# Designing a nanobody against a TusA-related sulfurtransferase

The target is a TusA-related sulfurtransferase from Bacillota, and the sequence used may be one domain of the protein. The binding site consists mainly of strands and loops, mixing hydrophobic side chains, charged groups and exposed backbone.

Target sequence: MKTVDCLGDMCPIPIIKTRKALKKTEPGETIKVITDHSCVLEAIKSNFKKCNITHEEVINGIWEISITKN

Starting nanobody (VHH), 120 residues: DVQLVESGGGLVQPGGSLRLSCAASGDISGIRYNGWYRQAPGKQRELVATINHIGRLRYADSVKGRFTISRDNAKNTVYLQMNSLRPEDTAVYYCNALEIREYPPVRLYWGQGTLVTVSS

Backbone model:
């Protein structure tokens, strides 16, 4: 499982990092994106519609976004 | 592991000031986020202020302009300067630190809490 550290990153940097990580990810595998910027969740949902995406707020203002490659 | 120790809590009059400290020790190399949270009796824990590894700050609306979070990287210590204190600021204040890892991807560390009482 790969973790993508996007704390402190503003769009579009989290999308670039996520796309790079997904290129190295096998189908059926899940990556975890960690962000403290609320726009990142919606940006990931918009940019990776073909992936299964779930999320959890770990603590106020910090999100863990799970992306599974199909 | 990371250990966090809060200090600086106490009794203060309305309008007064306190500075809380959160000293970190252990393997802090993976810490990417520090925060202050508070919990008043019978209430849910709420965010007060946060600082991430690049210095981005966030404050709860109720404390903006009165509280300041800062970090001294040489001392591995995060501070919360609390000014213009009000009785509604009375709570146990907790610091935390967030570590990014491969498994589990996120680990939270909490201090023991320090009581702040704002009363005449």
């Amino acid at each position: 499982m790969k973790t993508v550290d996007c704390l402190g990153d503003m769009c579009p940097i989290p999308i670039i990092k996520t796309r790079k990580a997904l290129k190295k990810t096998e189908p059926g595998e899940t990556i975890k994106v960690i962000t403290d910027h609320s726009c990142v969740l919606e940006a990931i949902k918009s940019n990776f519609k073909k992936c299964n995406i779930t999320h959890e707020e770990v603590i106020n203002g910090i999100w863990e976004i799970s992306i599974t490659k199909n | 592991d990371v250990q966090l120790v809060e200090s600086g809590g106490g009794l203060v009059q309305p309008g007064g000031s306190l500075r809380l400290s959160c000293a970190a020790s252990g393997d802090i190399s993976g810490i990417r986020y520090n925060g202050w949270y508070r919990q008043a009796p019978g209430k849910q824990r709420e965010l007060v202020a946060t600082i991430n590894h690049i210095g981005r700050l966030r404050y709860a609306d109720s404390v903006k302009g009165r509280f300041t979070i800062s970090r001294d990287n040489a001392k591995n210590t995060v501070y919360l300067q609390m000014n213009s204190l009000r009785p509604e600021d009375t709570a146990v204040y907790y610091c935390n630190a967030l570590e990014i890892r491969e498994y589990p991807p996120v680990r939270l560390y909490w201090g023991q809490g320090t009581l702040v009482t704002v009363s005449s």

All structures and outcomes here are computed, and no affinity has been measured. Numbering is sequential along each chain and follows no antibody scheme. Each candidate makes one replacement in the running best and is compared with it.

## Y to T at position 33

In our computational screen, Y to T at position 33 in CDR1 is predicted to leave binding about unchanged. The tyrosine rests against target I62, while the smaller threonine only grazes target L7 and I62. The ring appears dispensable, and the starting design remains the running best.

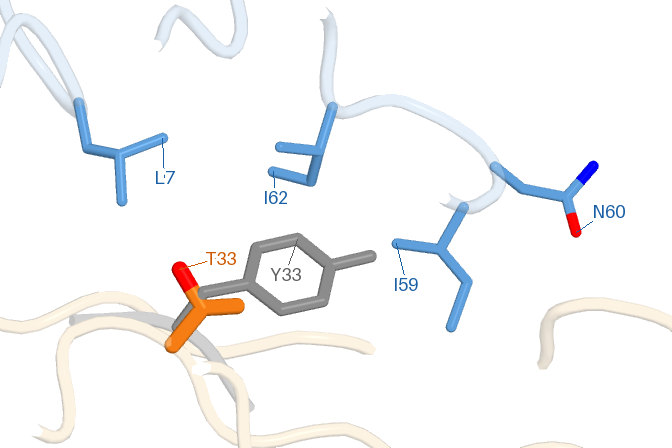
Y to T at position 33 near target L7, I59, N60 and I62, with the old side chain gray, the new one orange and target residues blue. Each close-up shows one of several predicted models, with close polar atoms joined by dashes; a bond that most other predictions lack is treated as absent in the text.

## P to V at position 105

Engineered into CDR3, P to V at position 105 is predicted to loosen binding. The proline lies against target T3, K32 and E64, but the valine candidate cannot be placed reliably. Proline restricts the backbone, so it may help shape this loop, and it stays.

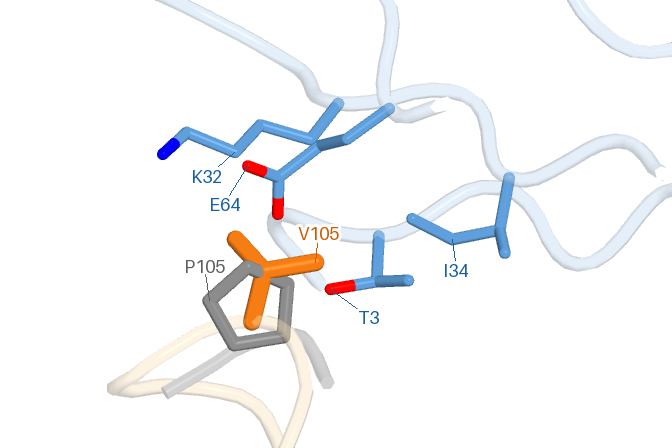
P to V at position 105, with target T3, K32, I34 and E64.

## L to I at position 108

Introduced into CDR3, L to I at position 108 gives a predicted affinity that is roughly conserved. Leucine touches target V58 and I59, and isoleucine keeps only I59. Either hydrophobic shape seems to serve, and leucine is retained.

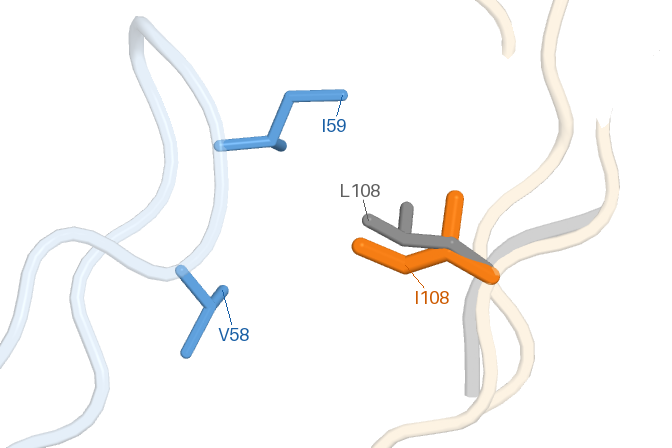
L to I at position 108, with target V58 and I59.

## L to D at position 108

L to D at position 108 is predicted to weaken binding. Leucine covers target V58 and I59, whereas aspartate leaves the binding arrangement uncertain. Burying a carboxylate against hydrocarbon costs it its water, a likely reason for the loss. The replacement is dropped.

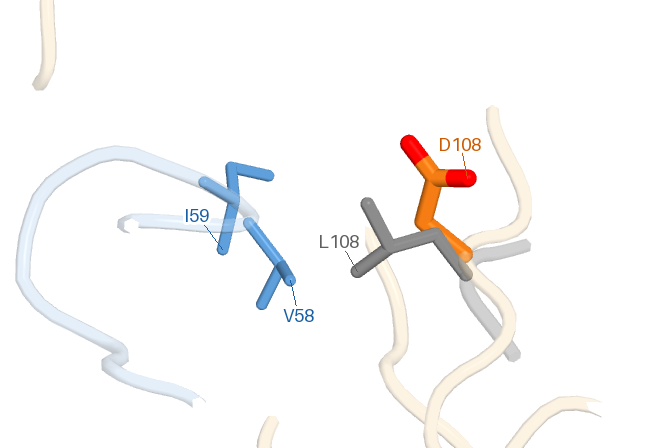
L to D at position 108, with target V58 and I59.

## Y to I at position 103

Made in CDR3, Y to I at position 103 is expected to preserve binding. Tyrosine meets target M1, while isoleucine finds no lasting partner. That contact seems to contribute little, and the running best is unchanged.

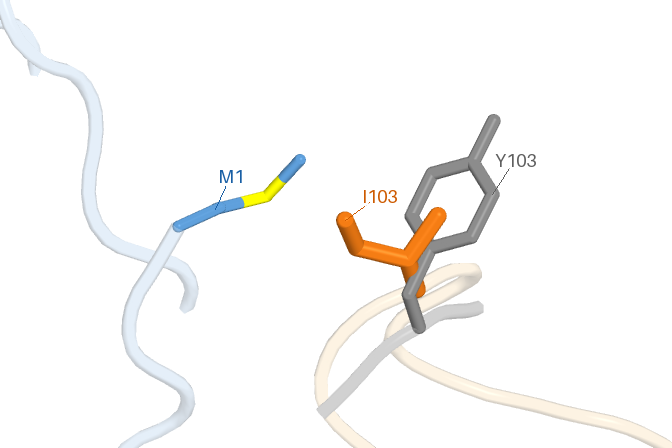
Y to I at position 103, with target M1.

## R to I at position 58

R to I at position 58 in CDR2 gives about the same computed affinity. Arginine only brushes target N60, G61 and W63, and isoleucine makes no consistent contact. There is apparently little to lose here, and arginine stays.

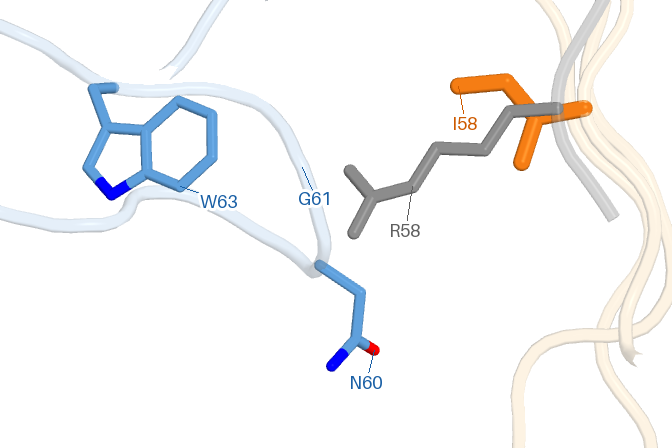
R to I at position 58, with target N60, G61 and W63.

## I to Q at position 54

The screen predicts little change in binding for I to Q at position 54 in CDR2. Isoleucine sits against target G8, while glutamine skims target L7, G8 and D9. This spot seems to tolerate a polar side chain, but the replacement is not carried forward.

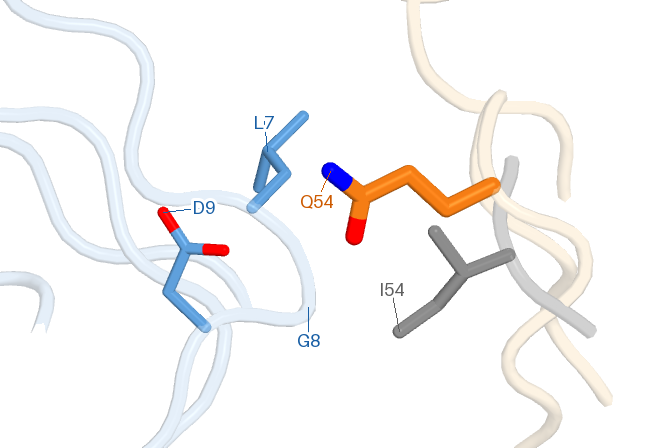
I to Q at position 54, with target L7, G8 and D9.

## R to K at position 58

Built into the running best, R to K at position 58 is predicted to maintain binding. Lysine trades arginine's glancing contacts for a hydrogen bond to the backbone of target D36. An exposed hydrogen bond competes with water, which may explain the lack of gain. Arginine again stays.

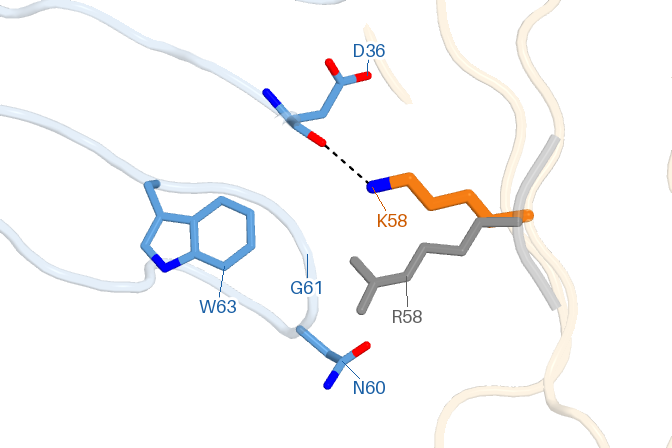
R to K at position 58, with target D36, N60, G61 and W63.

## Y to E at position 33

Introduced into the binder, Y to E at position 33 improves the predicted affinity. Tyrosine leans on target I62, whereas glutamate brings its negative charge near target D36, normally an unfavorable pairing. Elsewhere, binder E102 gains a hydrogen bond to the backbone of target T3. The local contacts do not explain the gain, though a small shift in the binding arrangement might. This candidate becomes the running best.

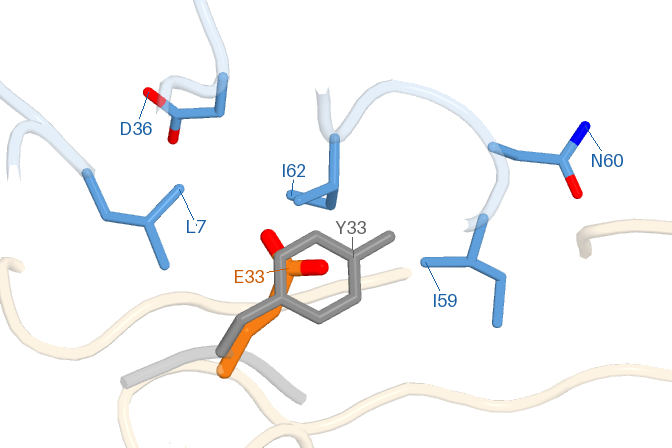
Y to E at position 33, with target L7, D36, I59, N60 and I62.

## L to G at position 108

In the screen, L to G at position 108 is predicted to weaken binding sharply. Leucine contacts target I59, while the glycine candidate yields no dependable model of the complex. Glycine removes the side chain and frees the backbone. Together with isoleucine and aspartate, it suggests a need for hydrophobic bulk here. Leucine is kept.

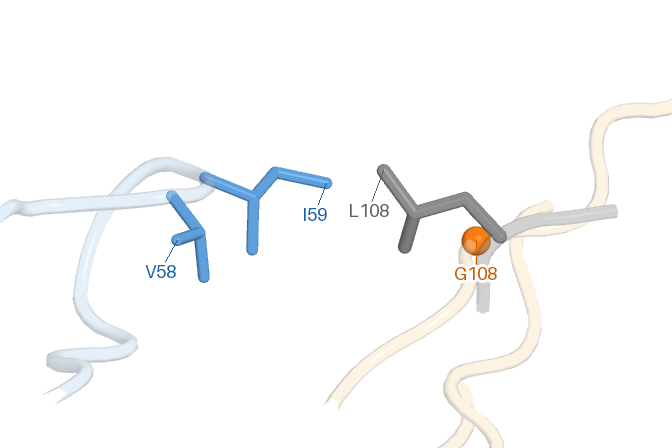
L to G at position 108, with target V58 and I59.

## I to V at position 100

Engineered into CDR3, I to V at position 100 is expected to preserve binding. Both residues nestle against target D5, L7 and I34. Valine is one carbon smaller but similarly branched, which appears sufficient. Isoleucine remains.

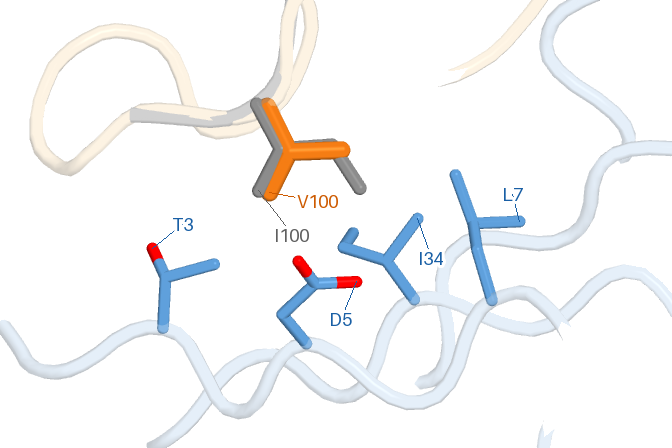
I to V at position 100, with target T3, D5, L7 and I34.

## N to Q at position 52

Introduced into CDR2, N to Q at position 52 compromises the predicted affinity. Both amides hydrogen-bond to target D36. With glutamine, however, binder H53 loses target L7 and binder I54 loses target G8, although binder L108 regains target V58. The longer side chain may keep its bond by pushing CDR2 away. Asparagine stays.

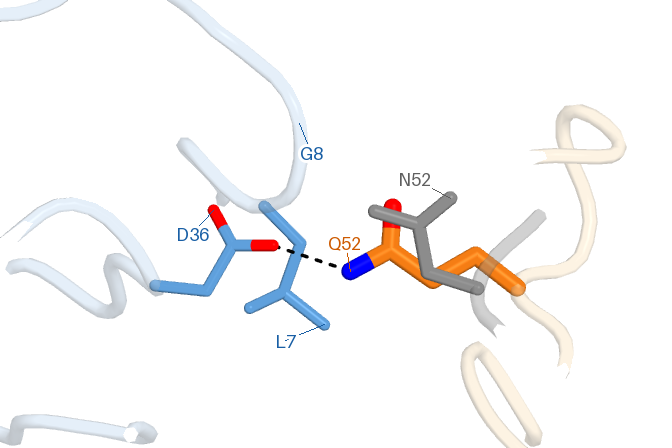
N to Q at position 52, with target L7, G8 and D36.

## P to S at position 104

P to S at position 104 in CDR3 is predicted to strengthen binding. Proline has no regular target contact, while serine hydrogen-bonds to target T3 through its backbone. Binder E102 now lies against target K2, forms a salt bridge with it, and pairs backbone to backbone with target T3. In exchange, the earlier bonds from binder R101 and E102 to target T3 disappear, as does the contact of binder P105 with target K32.

Removing proline supplies a backbone NH and more freedom, plausibly letting the loop settle along the target's first strand. This candidate becomes the running best.

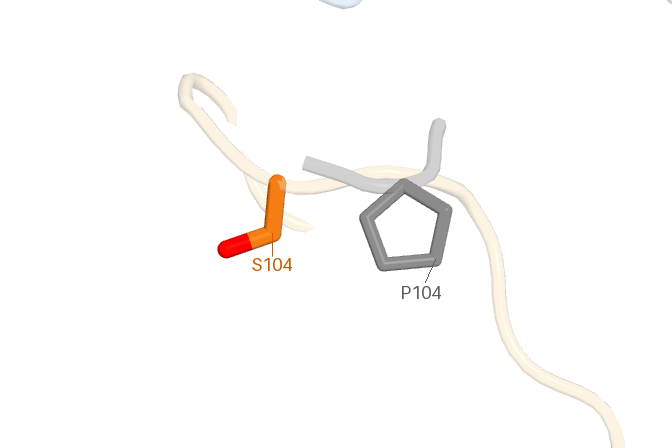
P to S at position 104, with the old binder laid onto the new pose and no target residue close enough to be drawn.

## E to Y at position 102

Engineered into CDR3, E to Y at position 102 is predicted to tighten binding. Tyrosine gives up the salt bridge with target K2 but still lies against that lysine and keeps the backbone bond to target T3. Binder P105 also gains contact with target M1. An aromatic face may suit lysine's long chain and positive tip better than an exposed ion pair does. This candidate is the new running best.

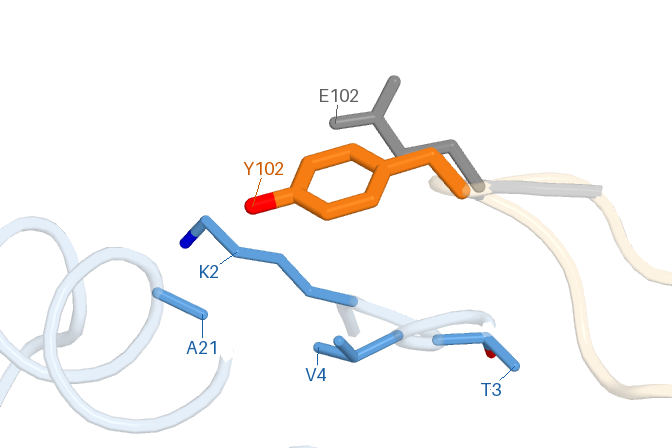
E to Y at position 102, with target K2, T3, V4 and A21.

## Y to P at position 103

Y to P at position 103 severely compromises the computed affinity. Tyrosine makes only faint contact with target M1 and K2, yet with proline the binder's placement becomes uncertain. Since isoleucine is tolerated in the starting design, the likely problem is proline's constrained backbone, between two residues that now bond to target T3. The replacement is discarded.

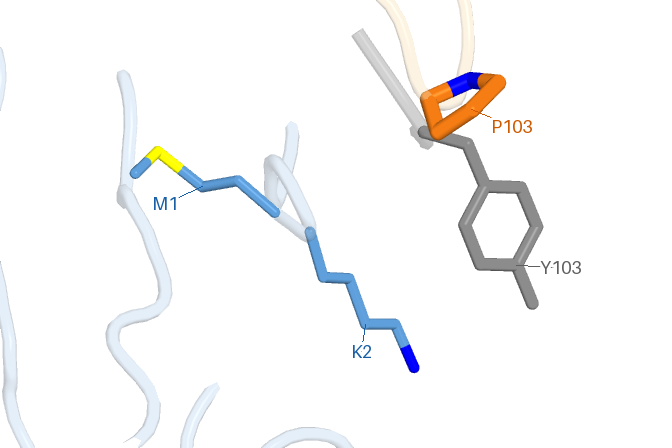
Y to P at position 103, with target M1 and K2.

## R to Y at position 56

In the screen, R to Y at position 56 in CDR2 is predicted to weaken binding. Arginine forms a salt bridge with target D36 and hydrogen-bonds to its backbone, while tyrosine holds no persistent contact. A neutral ring apparently cannot replace that charged grip, so arginine stays.

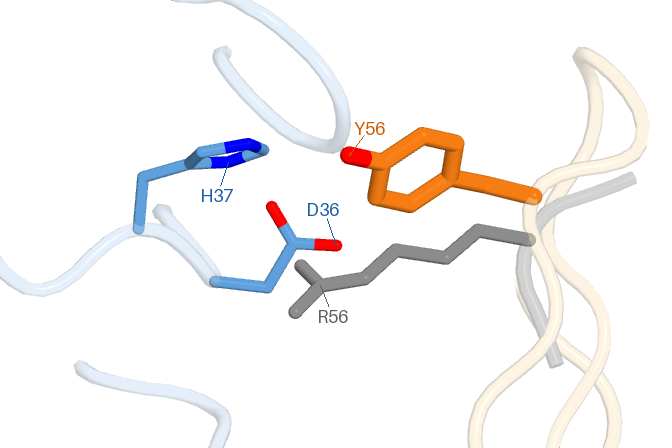
R to Y at position 56, with target D36 and H37.

## Y to L at position 102

Built into the running best, Y to L at position 102 is predicted to loosen binding greatly. Leucine keeps both the contact with target K2 and the backbone bond to target T3, and binder Y103 also settles against that lysine. These contacts do not account for the loss. One inference is that lysine favors an aromatic or acidic partner over a purely aliphatic one. Tyrosine is kept.

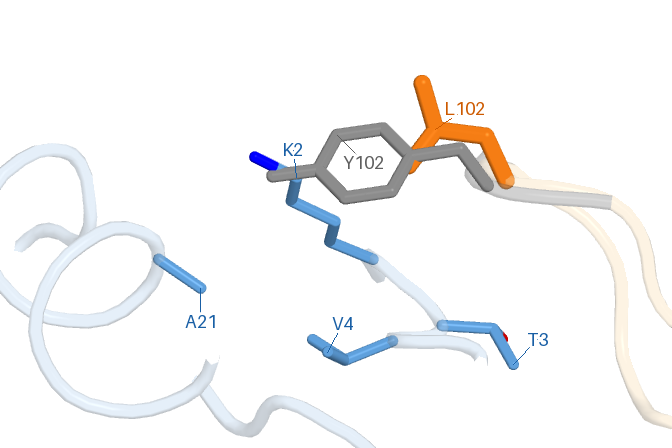
Y to L at position 102, with target K2, T3, V4 and A21.

## The resulting design

The overall best carries Y to E at position 33, P to S at position 104 and E to Y at position 102. It is predicted to bind far better than the start, with a confidently modelled interface.

Final sequence: DVQLVESGGGLVQPGGSLRLSCAASGDISGIRENGWYRQAPGKQRELVATINHIGRLRYADSVKGRFTISRDNAKNTVYLQMNSLRPEDTAVYYCNALEIRYYSPVRLYWGQGTLVTVSS

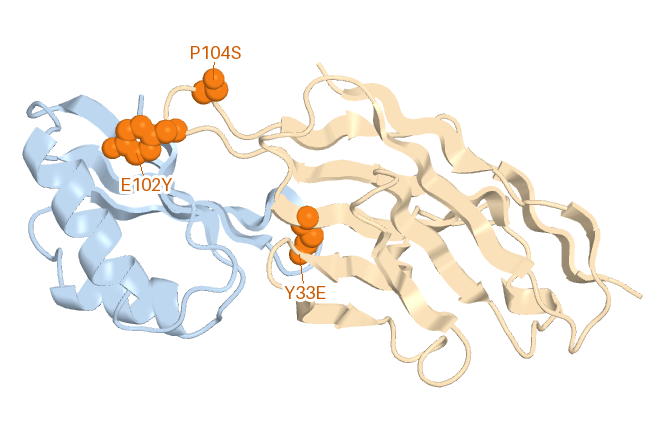
The whole final complex, with the target pale blue, the binder pale orange and the side chains that differ from the start as orange spheres.

## What this target wants from a binder

Along target K2 and T3, the predictions favor a CDR3 that can make backbone hydrogen bonds, with tyrosine at binder position 102 and serine at 104. They disfavor leucine at 102 and proline at 103. Proline is nevertheless preferred to valine at 105, so each proline must be judged in place.

At target I59, the predictions favor hydrophobic bulk at binder position 108, either leucine or isoleucine, and argue against aspartate or glycine. Isoleucine or valine at binder position 100 suits target D5, L7 and I34. Binder Y37 and W110 also cover target I59, and binder R32 forms a salt bridge with target D5, but their importance is untested.

At target D36, the predictions favor a short amide at binder position 52 and a positively charged arginine at 56, with glutamine and tyrosine, respectively, to be avoided. Glutamate is favored at binder position 33 for reasons that remain unclear, while binder positions 54 and 58 tolerate the replacements tried.